# Editing a nanobody against enterobactin synthase component D

A lone lysine stood out at this site, a positive charge on a strand between a hydrophobic patch and polar surface, with an acidic helix further along. The target was enterobactin synthase component D from a Deltaproteobacteria bacterium, possibly just one domain of it, and the binder was a 114-residue nanobody. All structures and outcomes here came from computation, not measurement, and real binding may differ.

Target sequence: MAGLGLKKEIKGVGIDLESFSRSVDFKIRRHVCVDSELEWLESLPTKQANRALRIIFSAKESIFKCIYPGTKTYLTFKDAAVSVNETEKNFKFIIFKSFPGIIQQGFPHGGRYSEMDKMLLTSVYI

Starting nanobody: QVQLVETGGGLVQPGGSLRLSCTASGFIAGDDFMTWYRQAPGKQRELVAVIFSGSSKPNYTDSVRGRFTISRDNTKNMVYLQMNSLKPEDTAVYYCNVMAEISWGQGTQVTVSS

Structure prediction before any mutation:
Amino acid sequence: MAGLGLKKEIKGVGIDLESFSRSVDFKIRRHVCVDSELEWLESLPTKQANRALRIIFSAKESIFKCIYPGTKTYLTFKDAAVSVNETEKNFKFIIFKSFPGIIQQGFPHGGRYSEMDKMLLTSVYI
Amino acid sequence: QVQLVETGGGLVQPGGSLRLSCTASGFIAGDDFMTWYRQAPGKQRELVAVIFSGSSKPNYTDSVRGRFTISRDNTKNMVYLQMNSLKPEDTAVYYCNVMAEISWGQGTQVTVSS
């Protein structure tokens, strides 16, 4: 039934705007991040790790905003995993839950981020 | 287009072990996900395990955590799923996926039965 699933595309958008002017308590990484994301943060110097955490957080907020209208379900931060490409200023993500007609668990989708005037913008389309 | 071939399934008694293999043709980038799914008759395909090609820390669904291990060999473009302590509810066709491929392979049948 793979062909049937491909005929039914779900289109959604999520956007999140964060200020780098606000400090973020790095302790929240334990609530926001899955193990692969924690591994990435641990590989970075302190300032870069704090920035990376902010990107992951904003990406997950965009993901949740993208899928909430169709699912009406609150997801936790650990329901998503994000892989950031800092060179291209984009990311890939998966969700660990399926919502038929909207998103299949484990299927990767893309997002982008940009930084301007101490603001971080993330966006997701599905 | 990436081609996926799953092997290693079979019939096993509860408590037994199997190792599934997935051969992927083509290049696997460091930020790509490598996944195993399964589908039991009459059920939706569900995620089992996922690992980024550049990460050593996999993610698992709760039902398999501690029993299954996903791993990869990037030099051979292979993904593995080591399945231990198998239960009848693990019976399904298992599929791998890499780089969000739209098409699926044939899968490999795992049957756990006394």

Numbering is sequential along each chain, not an antibody scheme. That lysine, the target's Lys92, began in a salt bridge with the nanobody's Asp32. The nanobody's CDR2 lay along the helix carrying Asp35, Ser36 and Glu39, while its framework residues Tyr37 and Leu47 held the target loop around Gln105 and Gly106. Each candidate was made from, and compared with, the best design so far, which I call the baseline. Edited positions always belong to the nanobody.

## CDR2 and its neighbouring loops

With Phe52 to Tyr and Ile102 to Pro, the predicted association deteriorated. Phe52 had rested against the target's Ser36 and Ser83, Ile102 had no lasting contact, and the candidate could not be placed reliably. The added hydroxyl may have crowded the interface, or proline may have distorted CDR3.

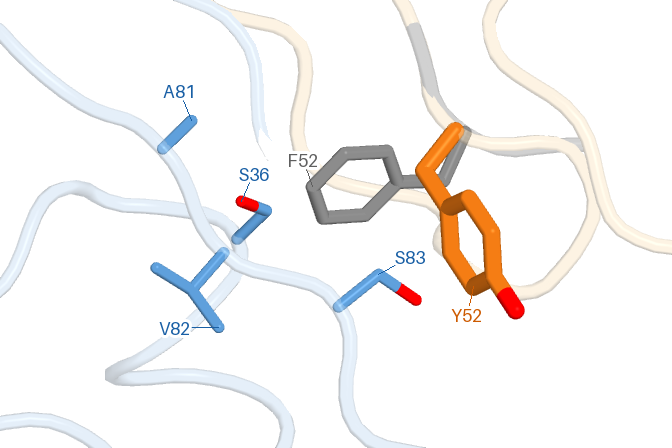
Phe52 to Tyr is shown with the old side chain in gray, the new one in orange, and target residues Ser36, Ala81, Val82 and Ser83 in blue. Dashes in these pictures mark polar contacts in a single prediction; the discussion ignores those that don't recur across predictions.

The variant combining Asp31 to Tyr and Asn59 to Leu was predicted to bind worse. Asp31 had only grazed the target's Lys92, while Asn59 had lain against its Val34 and Phe96. Leucine might seem suited to those greasy neighbours, but no dependable pose emerged, and either edit could have been responsible.

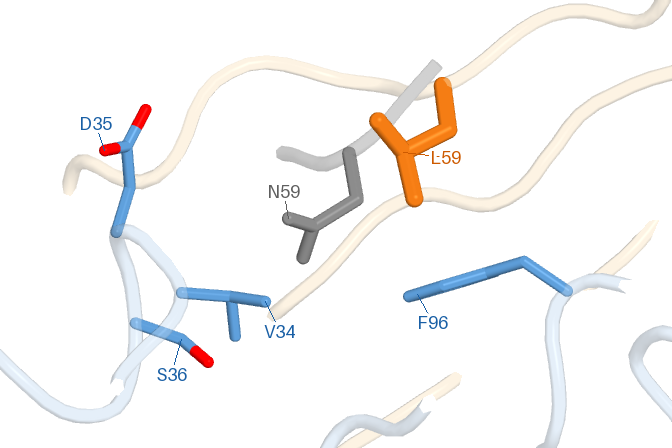
Asn59 to Leu is shown beside the target's Val34, Asp35, Ser36 and Phe96.

The effect of Lys57 to Arg plus Met99 to Asp was an improvement in modelled engagement. Lys57 had lain along the target's Asp35, Ser36 and Glu39. Arginine gave up Ser36 but added a backbone hydrogen bond to Glu39 and a salt bridge with Glu42. Position 99 went from brushing the target's Pro108 to pairing with Lys92, which Asp32 released. Both new side chains met opposite charges, a plausible reason for the gain, though their shares were not separated. This became the baseline.

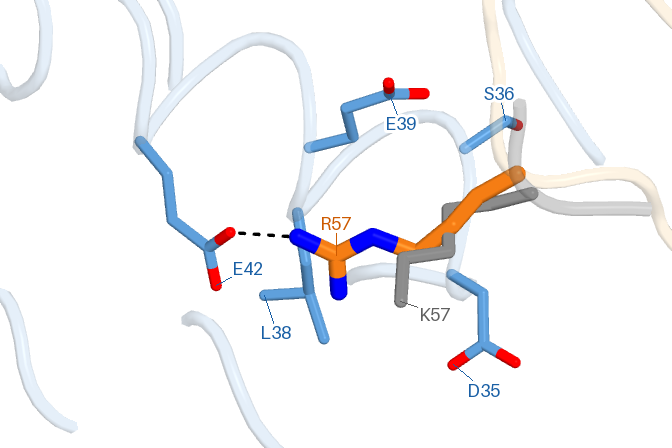
Lys57 to Arg is shown along the target's Asp35, Ser36, Leu38, Glu39 and Glu42.

With Thr35 to Asp, the computed association deteriorated sharply. Threonine had made only glancing contact with the target's Gly106, yet replacing it left the binding mode uncertain. A carboxylate there probably had to shed water without finding a positive partner.

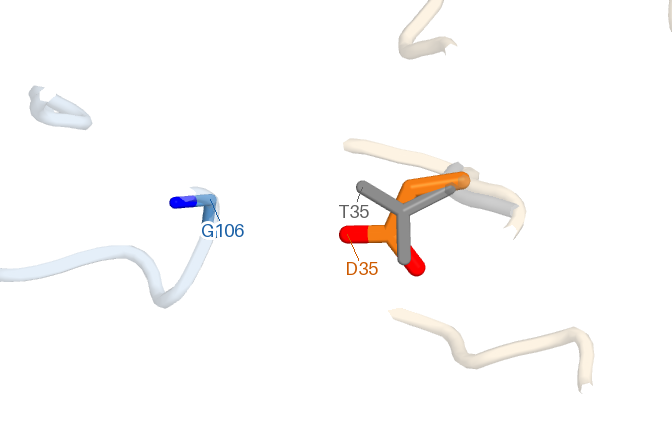
Thr35 to Asp is shown near the target's Gly106, with the variant laid onto the earlier design's pose.

## The CDR2 tip and the acidic helix

The Ser55 to Asp variant was expected to bind about as well as the baseline. Serine's hydrogen bond to the target's Glu39 disappeared, as did those from Ser56, and aspartate just skimmed the target's Ser83, as might happen when like charges avoid each other. New contacts from Arg57 to the target's Trp40 and from Tyr37 to its Phe107 may have compensated. The baseline stayed.

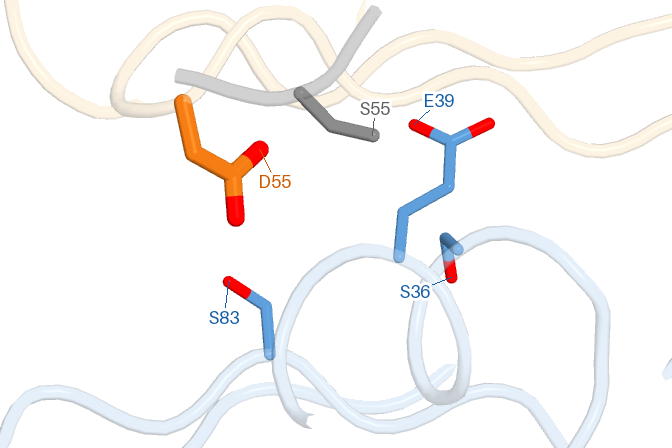
Ser55 to Asp is shown with the target's Ser36, Glu39 and Ser83.

Ser55 to Thr together with Ser56 to Asn left modelled engagement comparable, and neither edit was kept. Both serines had hydrogen bonded to the target's Glu39, whereas their replacements held no steady contact. Arg57 gained the target's Trp40 but lost Asp35 and its backbone bond to Glu39, and Asp99 let go of Lys92. The contacts did not explain why so much loss cost so little.

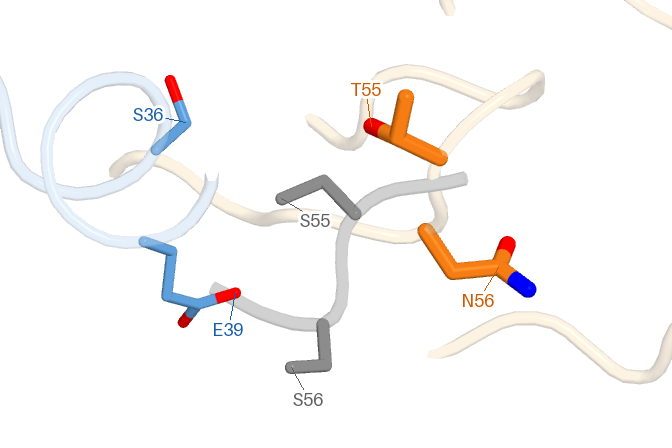
Ser55 to Thr and Ser56 to Asn are shown near the target's Ser36 and Glu39.

With Ser55 to Met, the predicted association weakened. Methionine traded the hydrogen bond to the target's Glu39 for contact with Trp40, and Asp99 lost its salt bridge to Lys92. The previous candidate had tolerated both losses, so I would sooner suspect a long nonpolar side chain at this polar edge.

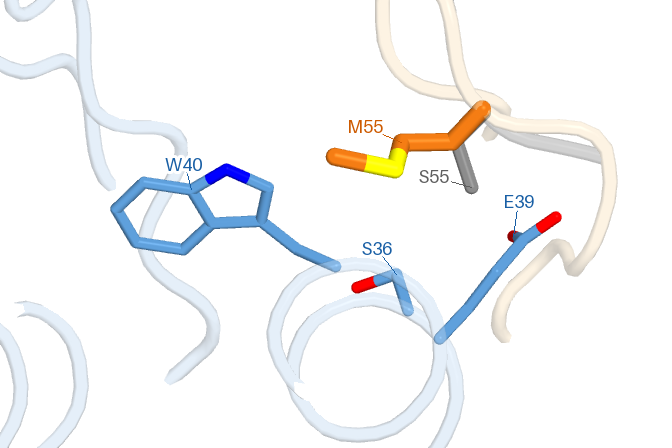
Ser55 to Met is shown with the target's Ser36, Glu39 and Trp40.

## The middle of the binding face

The variant with Phe52 to Tyr and Ala100 to Val was predicted to bind worse. Phe52 had been nestled against the target's Ser36, Ala81 and Ser83, and Ala100 against its Phe107. Both edits added bulk where the surfaces already met, and no trustworthy pose resulted. Tyrosine had now featured in both this setback and the first, but never alone.

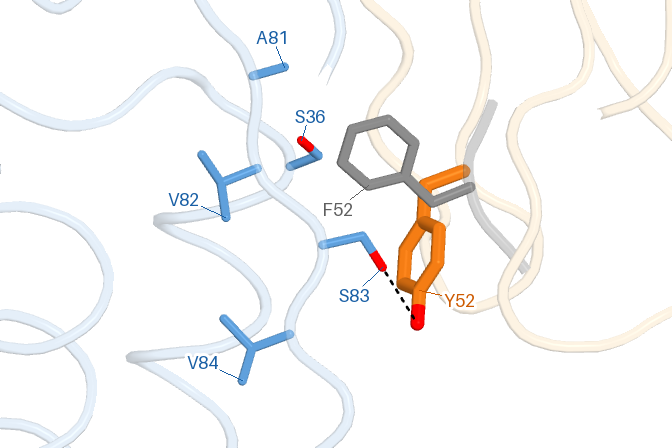
Phe52 to Tyr is shown against the target's Ser36 and Ala81 through Val84.

The effect of Asn59 to Val was a large drop in modelled engagement. In this baseline, asparagine hydrogen bonded to the target's Ser36 while touching Phe96, and with valine the complex had no well-defined arrangement. Valine is branched and has no polar group to offer. Taken with the earlier leucine candidate, this suggested that the amide mattered.

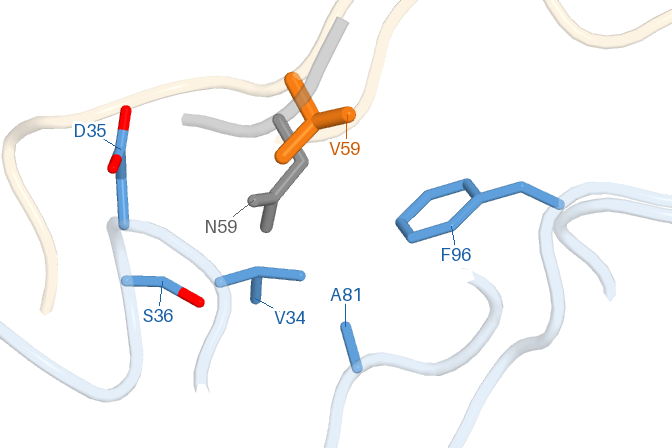
Asn59 to Val is shown among the target's Val34, Asp35, Ser36, Ala81 and Phe96.

With Thr35 to His, the computed association declined. Where threonine had scarcely reached the target's Gly106, histidine hydrogen bonded to its backbone. Asp32 also regained Lys92 and Val50 met the target's Phe96, but Phe33 left its Pro108 and Phe52 left its Ala81. The ring may have bought its hydrogen bond by disturbing the surrounding fit. Together with the aspartate result, this pointed to a small, neutral residue here.

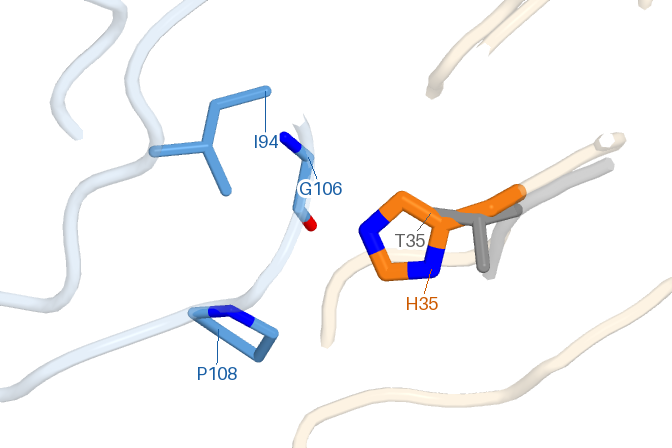
Thr35 to His is shown near the target's Ile94, Gly106 and Pro108.

The variant carrying Phe52 to Ser and Pro58 to Asn was expected to bind much worse. Phe52 had covered the target's Ser36, Ala81 and Ser83, while Pro58 sat at the fringe of its Asp35. The candidate found no convincing orientation. Removing the ring could have left a cavity, and removing proline could have loosened CDR2.

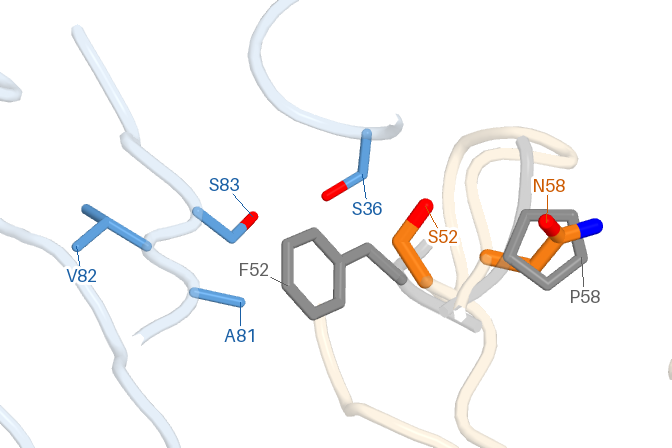
Phe52 to Ser, paired with Pro58 to Asn, is shown near the target's Ser36, Ala81, Val82 and Ser83, with the variant laid onto the earlier design's pose.

Ala100 to Gly improved modelled engagement. Alanine had pressed against the target's Phe107, whereas glycine only brushed Phe107 and Pro108, and Asp32 recovered its salt bridge with Lys92. Losing the methyl group perhaps let CDR3 settle more comfortably, which would also fit the setback involving valine. Gly100 joined the baseline.

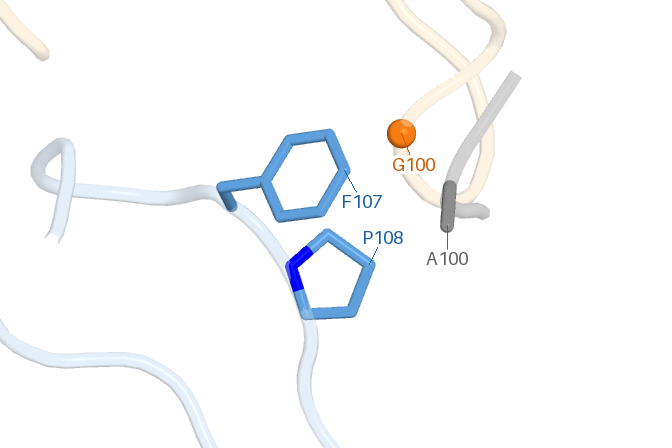
Ala100 to Gly is shown beside the target's Phe107 and Pro108.

## CDR1 and the interface edges

With Gly54 to Glu, the predicted association held, and the edit was not adopted. Neither residue made sustained contact with the target. The hydrogen bonds from Ser55 and Ser56 to the target's Glu39 vanished, again hinting that they were dispensable.

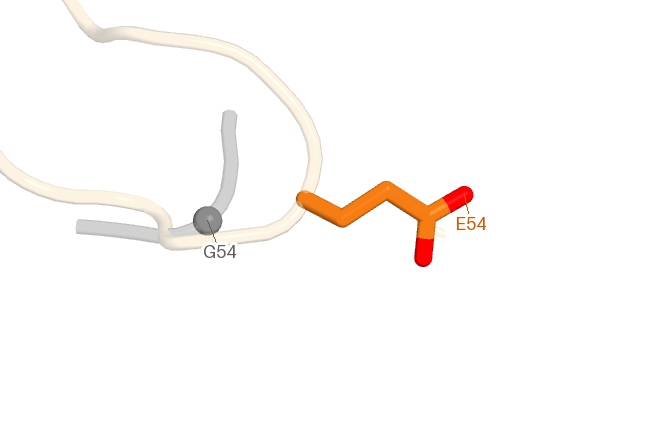
Gly54 to Glu is shown with no target residue close enough to draw.

The variant with Asp32 to Ser and Arg57 to His was predicted to bind worse. Serine could not keep the salt bridge with the target's Lys92, although Asp31 picked up a backbone hydrogen bond to it. Histidine still hydrogen bonded to the target's Glu39 but lost Asp35 and the salt bridge with Glu42. Charge pairing had been reduced at both ends of the site, and either loss might account for the result.

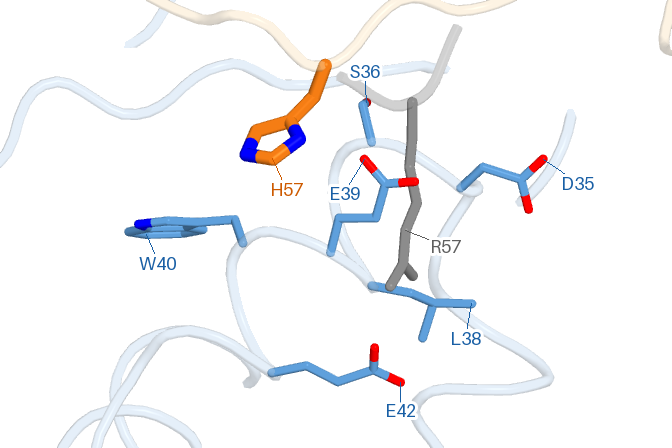
Arg57 to His is shown along the target's Asp35, Ser36, Leu38, Glu39, Trp40 and Glu42.

The effect of Asp31 to Ile plus Asp99 to Asn was reduced engagement in the model. Both aspartates had formed salt bridges with the target's Lys92. Isoleucine made no stable contact, and asparagine merely skimmed the target's Pro108. Stripping negative charge from around the lysine was the likely cost.

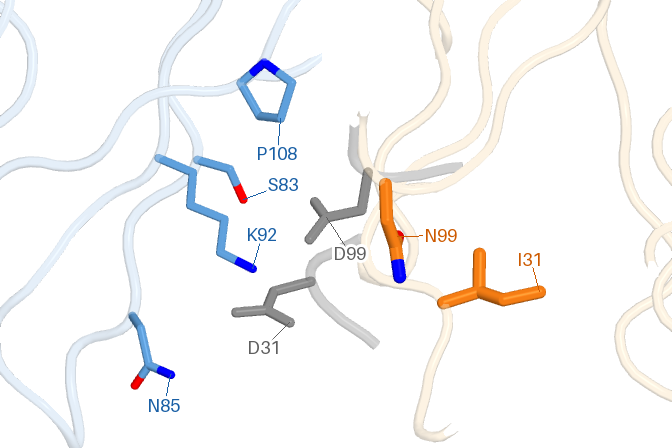
Asp99 to Asn and Asp31 to Ile are shown with the target's Ser83, Asn85, Lys92 and Pro108.

With Phe33 to Val, the predicted association improved greatly. Phenylalanine had spread across the target's Ser83, Lys92, Phe93, Ile94 and Pro108, while valine kept only Pro108. Asp32 lost its salt bridge and Phe52 left the target's Ser36, but Asp31 gained a hydrogen bond to the target's Asn85 and a backbone hydrogen bond to Lys92. My reading is that the ring had propped CDR1 away from the strands, so its many contacts were a poor guide to its value. Val33 was carried forward.

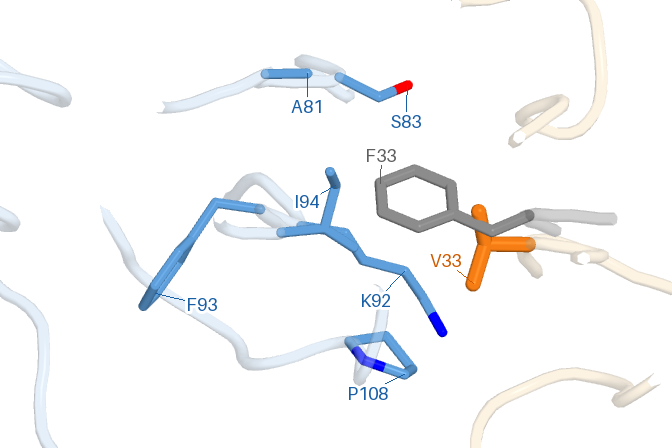
Phe33 to Val is shown with the target's Ala81, Ser83, Lys92, Phe93, Ile94 and Pro108.

The Asp31 to Ile variant, this time a single edit, was expected to bind worse. The hydrogen bonds to the target's Asn85 and Lys92 went, and isoleucine found nothing in their place. Asp32 took over the Lys92 salt bridge from Asp99, and Val50 touched the target's Phe96, apparently without making up the difference. This supported a polar role for Asp31.

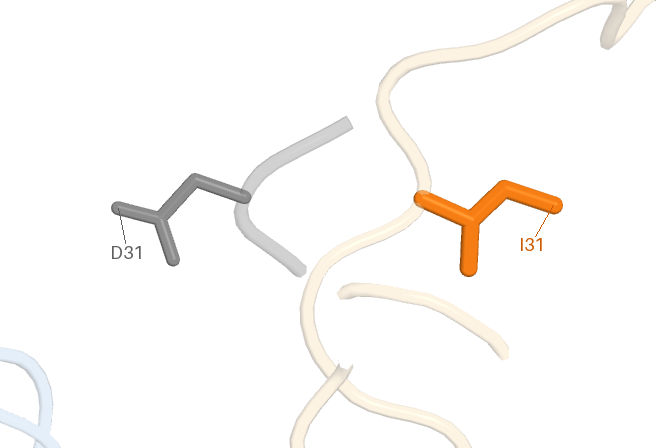
Asp31 to Ile is shown with the old binder laid onto the new pose and no target residue near enough to draw.

Ser55 to Thr left modelled engagement comparable to the baseline, so serine stayed. The hydrogen bond to the target's Glu39 gave way to light contact with Ser36 and Glu39. As before, a small polar replacement seemed acceptable without that bond.

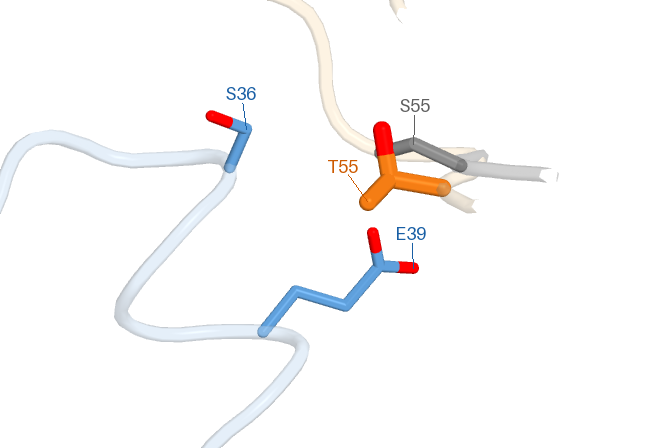
Ser55 to Thr is shown next to the target's Ser36 and Glu39.

## What this target wants

The best design carried Phe33 to Val, Lys57 to Arg, Met99 to Asp and Ala100 to Gly. It was predicted to bind far better than the starting nanobody, with a confidently modelled interface.

Final nanobody: QVQLVETGGGLVQPGGSLRLSCTASGFIAGDDVMTWYRQAPGKQRELVAVIFSGSSRPNYTDSVRGRFTISRDNTKNMVYLQMNSLKPEDTAVYYCNVDGEISWGQGTQVTVSS

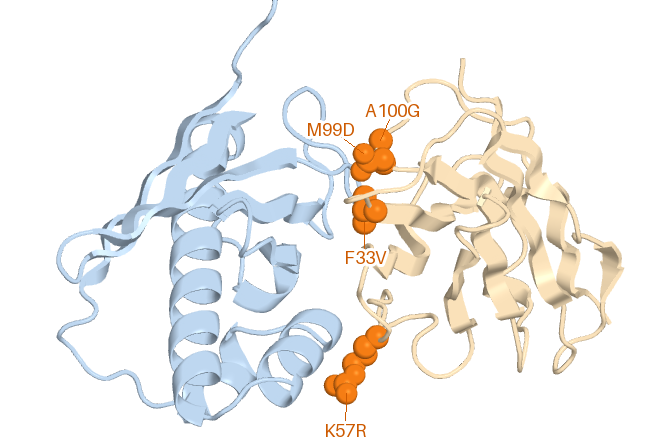
The final complex is shown with the target in pale blue, the binder in pale orange, and side chains that differ from the start as orange spheres.

The predictions favored complementary charge at both ends of the site. The nanobody's Asp99 paired with the target's Lys92, while Asp31 hydrogen bonded to that lysine and to Asn85. On the acidic helix, the nanobody's Arg57 paired with Glu42 and its framework Arg65 with Asp35.

In between, they favored keeping the nanobody's Phe52 over the target's Ala81, Ser83 and Ile94, although it was never edited alone, and Asn59 for hydrogen bonding around the target's Asp35 and Ser36. The nanobody's Tyr37 and Leu47 held the target's Gln105 to Phe107 loop, and Val50 touched Ile94, but none of these was varied. Smaller side chains were preferred beside the target's Pro108, with valine at nanobody position 33 and glycine at 100.

Nanobody positions 54 to 56 tolerated the polar replacements tried. The predictions argued against methionine at 55, aspartate or histidine at 35, aliphatic side chains at 31 or 59, and a bulky aromatic ring at 33.